The target was a DUF3459 domain-containing protein from Lactobacillus delbrueckii, possibly just one domain of it.

Target sequence: KSTRCYGKCSIYSCNWRIYYFYKKLIALRHQERILTDGSFELLDTADAVMAYHRENAEDKWLVVCNLTGEEQEVFLPDKVKEVLLANGPVPEDLSAAVLPAYVAFLCRVKK

Starting antibody Fv, each chain numbered sequentially: VH: EVQLLESGGGLVQPGGSLRLSCAASGFTFILARTSWVRQAPGKGLELVSDIDKFGDEVATYYSDSVKDRFTISRDDSKNTLYLQMNSLRAEDTAVYYCTVEKNFYISYWGQGTLVTVSS VL: DIQLTQSPSSLSASVGDRVTITCRASQSIDYDDGGYLHWYQQKPGKAPKLLIYRTSNLKSGVPSRFSGSGSGTDFTLTISSLQPEDFATYYCQHYDPYPTTFGGGTKVEIK

This is the structural model for those sequences.
Amino acid sequence: KSTRCYGKCSIYSCNWRIYYFYKKLIALRHQERILTDGSFELLDTADAVMAYHRENAEDKWLVVCNLTGEEQEVFLPDKVKEVLLANGPVPEDLSAAVLPAYVAFLCRVKK
Amino acid sequence: EVQLLESGGGLVQPGGSLRLSCAASGFTFILARTSWVRQAPGKGLELVSDIDKFGDEVATYYSDSVKDRFTISRDDSKNTLYLQMNSLRAEDTAVYYCTVEKNFYISYWGQGTLVTVSS
Amino acid sequence: DIQLTQSPSSLSASVGDRVTITCRASQSIDYDDGGYLHWYQQKPGKAPKLLIYRTSNLKSGVPSRFSGSGSGTDFTLTISSLQPEDFATYYCQHYDPYPTTFGGGTKVEIK
């Protein structure tokens, strides 16, 4: 059975977005040491939004996930350098941003 | 700078086989959804095959015109996408493009490699 | 599968003309964060080049005379003032639901 749920539910319109993002992140973790050996810092956000940093000597990465089927506001001081993985649009300004339902992303940020 | 470099095209007789390769660089390959799209001379664009990997799972798609004759695969350790083409027919004559969709909204295309199937 | 129907299949225009090309989907492809419909330009002997992604977002480096709009099943690409380098074939493509499909193309020719 195909793992693609495309015929019944768009990967962009349901909580499959989070599952898809998570599976991709696991694949990347096999290749990227920052996701296994980097320091971890969970960020202080509303319960509906999970956000954290991974950091080593070279890089600082940010993960943000809207865990709900509703729009969520996020307020983070990070400045995005590069989007590495996303399942939806990534806000340009994280200091006052709105995340669509189930949107998640991984990016490099300024240290 | 994303680069997609196709190779393996050429002239082949009907019933023959070819293997196309697409070497990729400048982006995180394992996160990308990758495809082969072809264009017959003077015609439009047609999706041939598609492969997406997430975790240990793999999803593939084949157009009806190539199903059971073509096999898509990729080697994430070499950042390379492949298309094995068997039992080639005249109607498979086309330029074959390697395409990559990064984060579902930015697409990149290679230069294409020509496959000609004729006697 | 979703069928994309472009119209017109060809058109003749002069430098400076406003050109509008349409793409109609066989069923709605709207999503909360915009439709996943893209527009490409292709010149003879060259690979397609992305112009517009997600309905209306201009790819970096693409001139501002290009614009996209639409929702539901009806999408348009507009060239506000046609230039000599714009004589090409234009394709629409959708990415969800799977599989991705292309429109039949619109050839823009010099009058």

All structures and binding changes here came from a model's predictions of each variant's interface, not from experiments.

The first mutant was VH Ile30Leu/Leu31Gln/Asp52Gly. The starting design had no reliable pose, so the old residues had no assignable contacts. The mutant was expected to be a weaker binder and was dropped. It could not be placed reliably either, leaving the reason unclear.

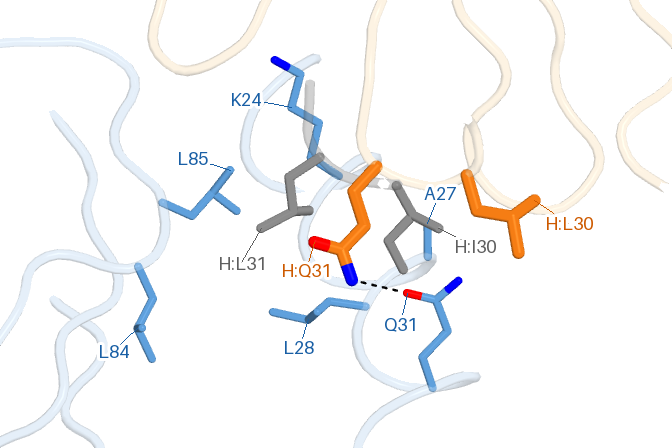
VH Leu31Gln/Ile30Leu near target Lys24, Ala27 and Leu28, with old side chains gray, new ones orange and target residues blue. The close-ups each come from a single predicted structure, whose polar contacts are dashed; the discussion ignores those that don't recur across predictions.

VL Asp33Ser removed a charge from CDR-L1, again with no known contacts beforehand. Stronger binding was predicted, and this became the working design. A defined pose emerged, but Ser33 made no consistent target contact, so losing the carboxylate may have mattered more than gaining the hydroxyl.

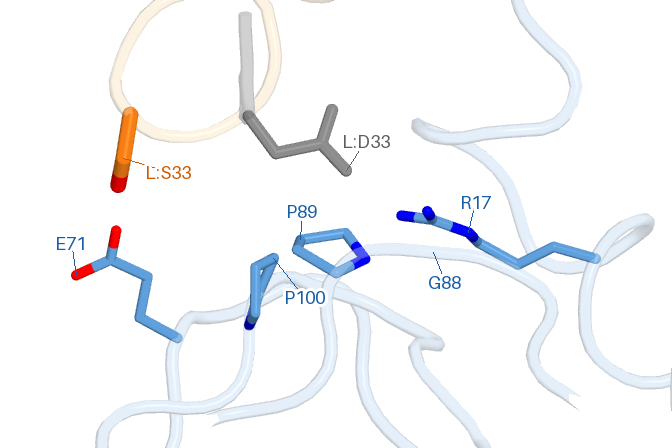
VL Asp33Ser with target Arg17, Glu71, Pro89 and Pro100.

Next came VH Arg33Lys/Tyr105Leu with VL Pro97Asp. Of these, only VH Tyr105 in CDR-H3 had a steady partner, target Pro89. The mutant was expected to be a much weaker binder, and its pose became uncertain. Aromatic rings stack well on proline, so the tyrosine may have been missed, though its effect was not isolated.

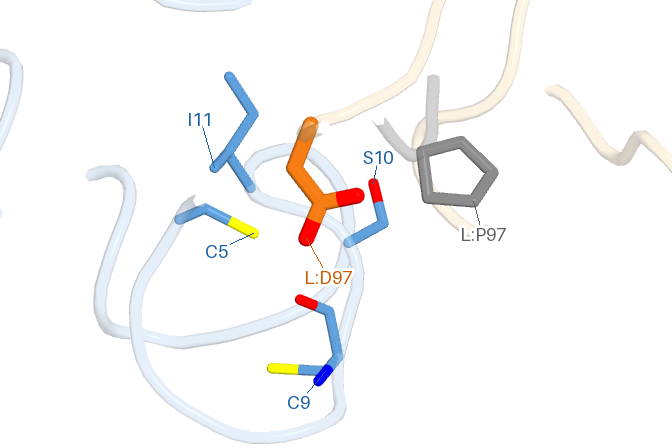
VL Pro97Asp, laid onto the earlier pose, with target Cys5, Cys9, Ser10 and Ile11.

In VH Ala32Pro/Gly55Val/Phe104Tyr, the alanine had grazed target Lys24, the glycine had shared a backbone hydrogen bond with target Lys23, and the phenylalanine had packed against target Tyr12, Tyr20, Ala86 and Asn87. Predicted binding fell sharply, and no dependable pose remained. Proline could have distorted CDR-H1, or the added hydroxyl could have crowded a snug CDR-H3 site.

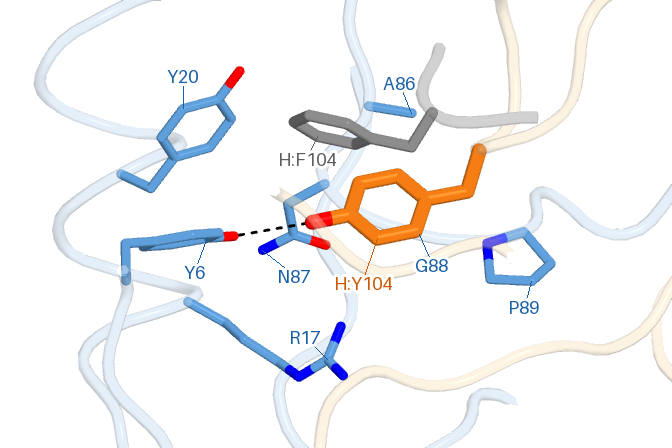
VH Phe104Tyr with target Tyr20, Ala86, Asn87 and Pro89.

VH Asp52Glu was paired with VL Tyr98Glu. The aspartate, in CDR-H2, had packed on and hydrogen-bonded to target Tyr20 while forming a salt bridge with target Lys24; the tyrosine had only brushed target Arg4. A far weaker binder was expected, with no settled pose. Glutamate keeps the charge but reaches farther, perhaps too far to serve both partners, although the VL replacement may also have contributed.

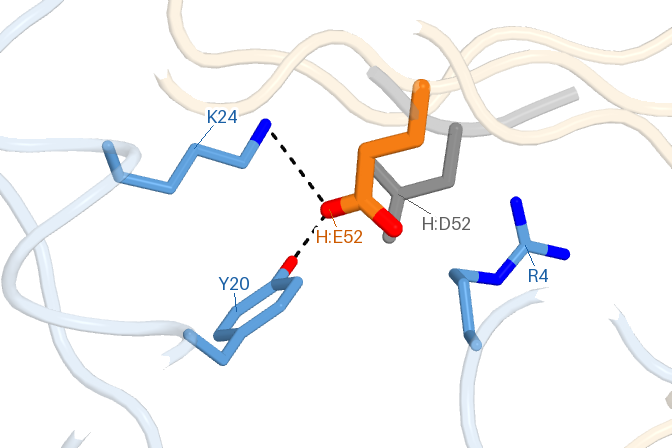
VH Asp52Glu with target Arg4, Tyr20 and Lys24.

VH Ala32Phe/Gly55Ile/Asn103Ala revisited the two small residues beside target Lys24 and Lys23. It also removed an asparagine that had lain against target Val83 and Ala86, hydrogen-bonding to the latter's backbone. This mutant was predicted to bind much more weakly and could not be placed with confidence. Alanine cannot supply that side-chain bond, and the added bulk elsewhere may have compounded the loss.

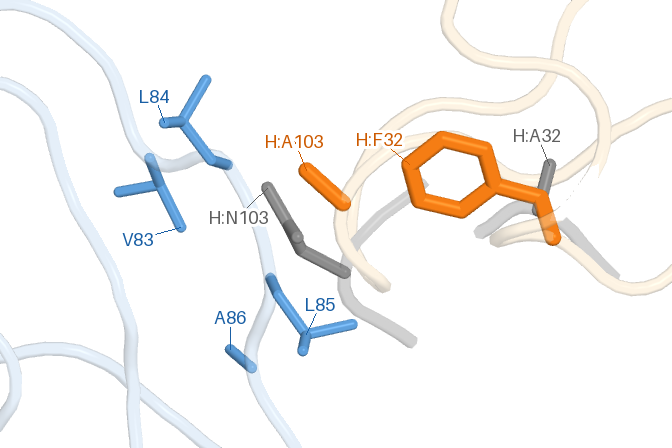
VH Asn103Ala/Ala32Phe with target Val83, Leu84, Leu85 and Ala86.

VH Leu31Lys/Phe54Met/Tyr105Leu altered all three VH loops. Leu31 had packed on target Lys24, Leu28 and Leu85, with a backbone hydrogen bond to that lysine. Phe54 had covered target Tyr6, Tyr19, Tyr20, Lys23 and Lys24, and Tyr105 had rested on target Pro89. Expected binding dropped steeply, and the pose was unresolved. Losing two rings while putting a charge into a greasy patch was a plausible cause.

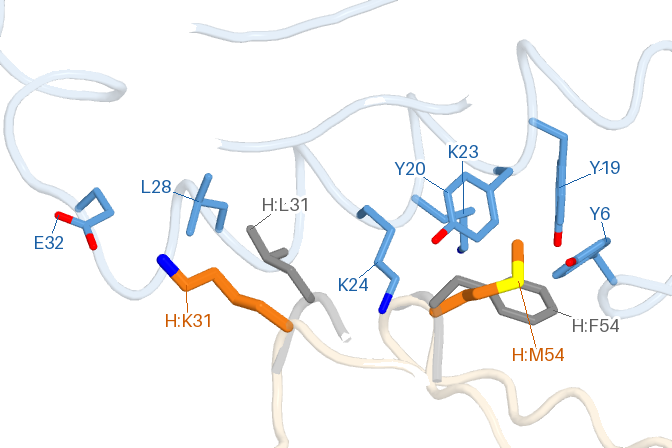
VH Phe54Met/Leu31Lys with target Tyr20, Lys23, Lys24 and Leu28.

VH Leu31Asp/Gly55Glu with VL Asp96Tyr changed the same leucine, the glycine bonded to target Lys23, and a CDR-L3 aspartate lying against target Tyr12. The model pointed to a much weaker binder with no clear pose. Glutamine, lysine and aspartate at VH 31 had now all appeared in weaker mutants, suggesting a need for a hydrophobic side chain, though none was tested alone.

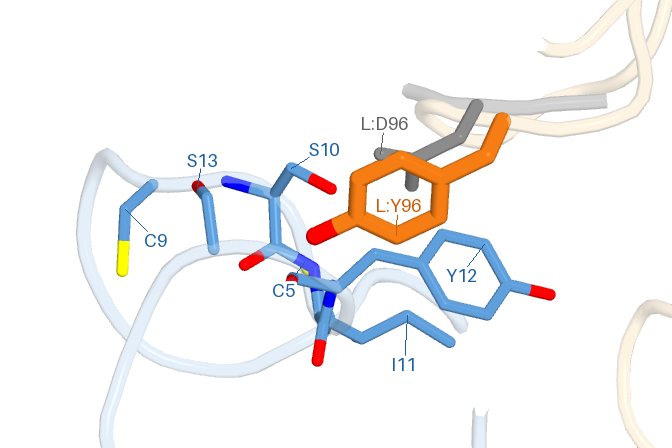
VL Asp96Tyr, laid onto the earlier pose, with target Ser10, Ile11 and Tyr12.

Another mutant combined VH Ala59Gly with VL Tyr36Arg/Asp96Glu. The old residues had, respectively, skimmed target Thr3, packed on target Pro89 and packed on target Tyr12. Binding was expected to be far weaker, and no trustworthy pose was found. The arginine may have been unwelcome, since it replaced a ring and brought positive charge toward target Arg17.

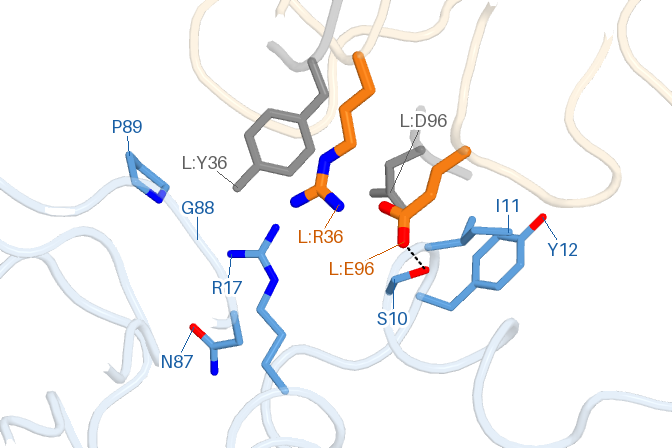
VL Tyr36Arg/Asp96Glu with target Ser10, Tyr12, Arg17 and Pro89.

VH Arg33Met/Glu57Tyr replaced an arginine with no steady partner and a glutamate that had packed on and hydrogen-bonded to target Tyr19. It was expected to be a much weaker binder, again without a reliable pose. The acid may have suited this lysine-rich helix, or the arginine may have supported the antibody's own loops.

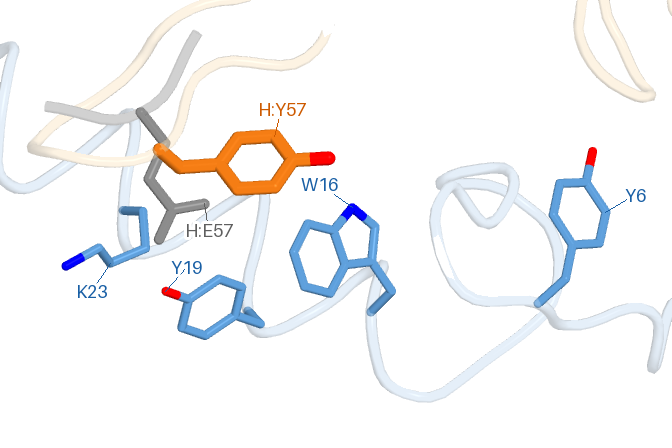
VH Glu57Tyr with target Trp16, Tyr19 and Lys23.

VH Phe54Tyr/Gly55Tyr was combined with VL Pro97Asp. The phenylalanine had lain across the target's tyrosines and lysines, the glycine had touched target Lys23 through its backbone, and the proline had lacked a regular contact. A stronger binder was predicted, making this the working design.

In a shifted pose, VH Tyr54 packed on target Trp16, Tyr20, Lys23 and Lys24, and VH Tyr55 on target Lys23, Ile26, Ala27 and His30. VL Asp97 made only glancing contacts. VH Glu57 gained a salt bridge with target Lys23, while VH Asn103 lost its hold on target Ala86. Broader coverage of the helix probably helped. Evidently VH 55 could accept a large side chain, and VL Pro97Asp was tolerable in this combination.

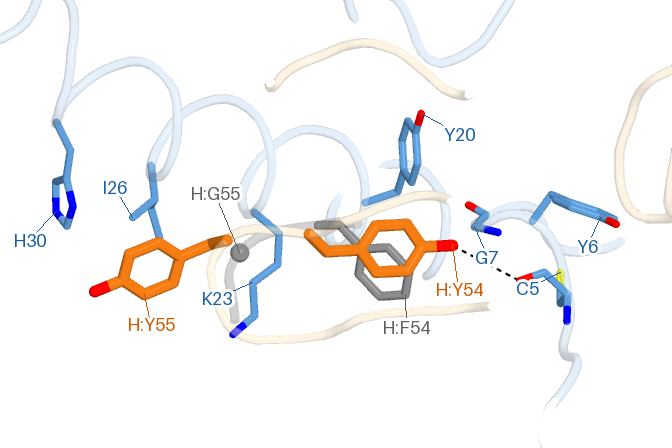
VH Phe54Tyr/Gly55Tyr with target Tyr20, Lys23, Ile26 and His30.

VL Ser33Tyr enlarged a residue that by now just reached target Pro100. The mutant was expected to bind more weakly and was set aside. The tyrosine formed a backbone hydrogen bond to target Arg17, but the pose moved, and VL Asp32 lost its salt bridge with that arginine and its packing on target Pro89 and Pro100. The new bond apparently did not repay those losses.

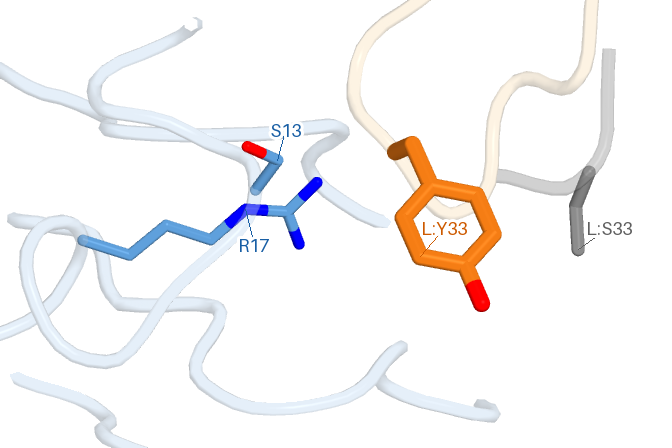
VL Ser33Tyr, with the old binder laid onto the new pose, beside target Ser13 and Arg17.

VL Ser33Tyr then returned alongside VH Thr28Phe/Ile30Val in CDR-H1. The serine had grazed target Pro100, the threonine had grazed target Leu28 and Gln31, and the isoleucine had packed on target Ala27 and Gln31. This combination was expected to be a stronger binder and took over as the working design.

VH Phe28 packed against target Leu28, Glu32, Trp61 and Leu84. VH Val30 kept the isoleucine's contacts, adding target Leu28 and a backbone hydrogen bond to target Lys24. VL Tyr33 now lay on target Arg17 and Pro100 without costing the neighboring salt bridge. Since that tyrosine alone had been unfavorable, the VH pair likely drove the gain, plausibly by filling a largely hydrophobic patch.

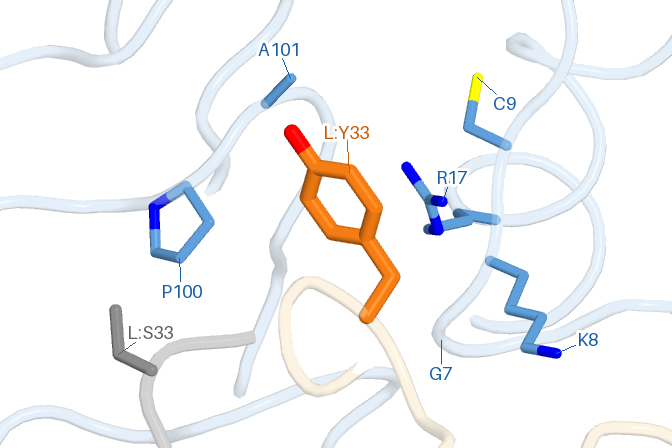
VL Ser33Tyr, with the old binder laid onto the new pose, beside target Arg17 and Pro100.

VL Tyr33Leu/Gly35Ser exchanged the ring on target Arg17 and Pro100 and a glycine with no lasting contact. Predicted binding strengthened, and both replacements entered the working design. As the pose adjusted, VL Leu33 kept both partners and added target Val103, and VH Phe104 regained target Tyr12, although VH Leu31 and Lys102 each lost a contact. Leucine may have fitted this nonpolar spot better; VL Ser35 had no steady partner, so any contribution was probably through loop shape.

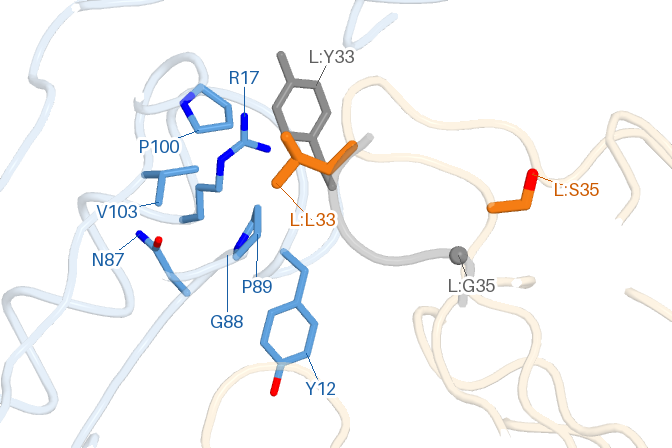
VL Tyr33Leu/Gly35Ser with target Arg17, Pro100 and Val103.

VH Arg33Lys with VL Leu33Tyr replaced an arginine that lightly touched target Ile11, Tyr12 and Tyr20, and the leucine on target Arg17, Pro100 and Val103. A weaker binder was expected, so neither was kept. The lysine only brushed target Tyr6. The tyrosine traded target Val103 for Pro89 and hydrogen-bonded to target Arg17, while VL Asp32 again lost its salt bridge. Competition for that arginine may have been responsible, though the lysine could share the blame.

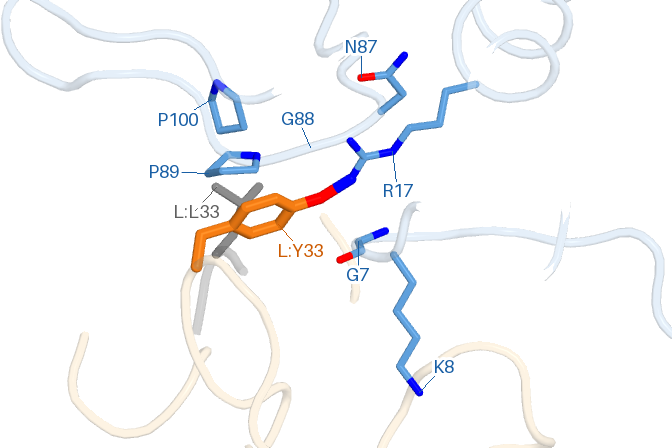
VL Leu33Tyr, with the old binder laid onto the new pose, beside target Arg17, Pro89 and Pro100.

The best design therefore carried VH Thr28Phe/Ile30Val/Phe54Tyr/Gly55Tyr and VL Asp33Leu/Gly35Ser/Pro97Asp. It had a confidently modelled interface and was expected to be a far stronger binder than the starting Fv.

Final sequence: VH: EVQLLESGGGLVQPGGSLRLSCAASGFFFVLARTSWVRQAPGKGLELVSDIDKYYDEVATYYSDSVKDRFTISRDDSKNTLYLQMNSLRAEDTAVYYCTVEKNFYISYWGQGTLVTVSS VL: DIQLTQSPSSLSASVGDRVTITCRASQSIDYDLGSYLHWYQQKPGKAPKLLIYRTSNLKSGVPSRFSGSGSGTDFTLTISSLQPEDFATYYCQHYDDYPTTFGGGTKVEIK

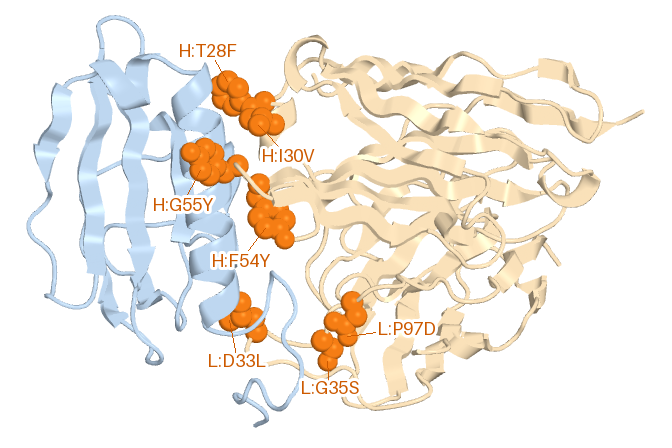
The whole final complex, with the target pale blue, the binder pale orange and side chains differing from the start as orange spheres.

Overall, the predictions favored hydrophobic residues at VH 28, 30 and 31 around target Leu28, and aromatic rings at VH 54 and 55 along the helix from target Tyr20 to His30. Acids met the target's basic residues: VH Asp52 paired with Lys24, VH Asp56 and Glu57 with Lys23, and VL Asp32 with Arg17. VH Asn103 hydrogen-bonded to the backbone of target Val83, Leu85 and Ala86. VH Phe104, VH Tyr105 and VL Tyr36 gathered around target Tyr12, while leucine at VL 33 covered target Pro100 and Val103.

The predictions argued against aspartate at VL 33, and against tyrosine there when it cost the salt bridge to target Arg17. More tentatively, because these replacements came only in combinations, they disfavored polar residues at VH 31, proline or bulk at VH 32, changes to VH Arg33, Asp52 or Asn103, and removal of the interface's aromatic rings.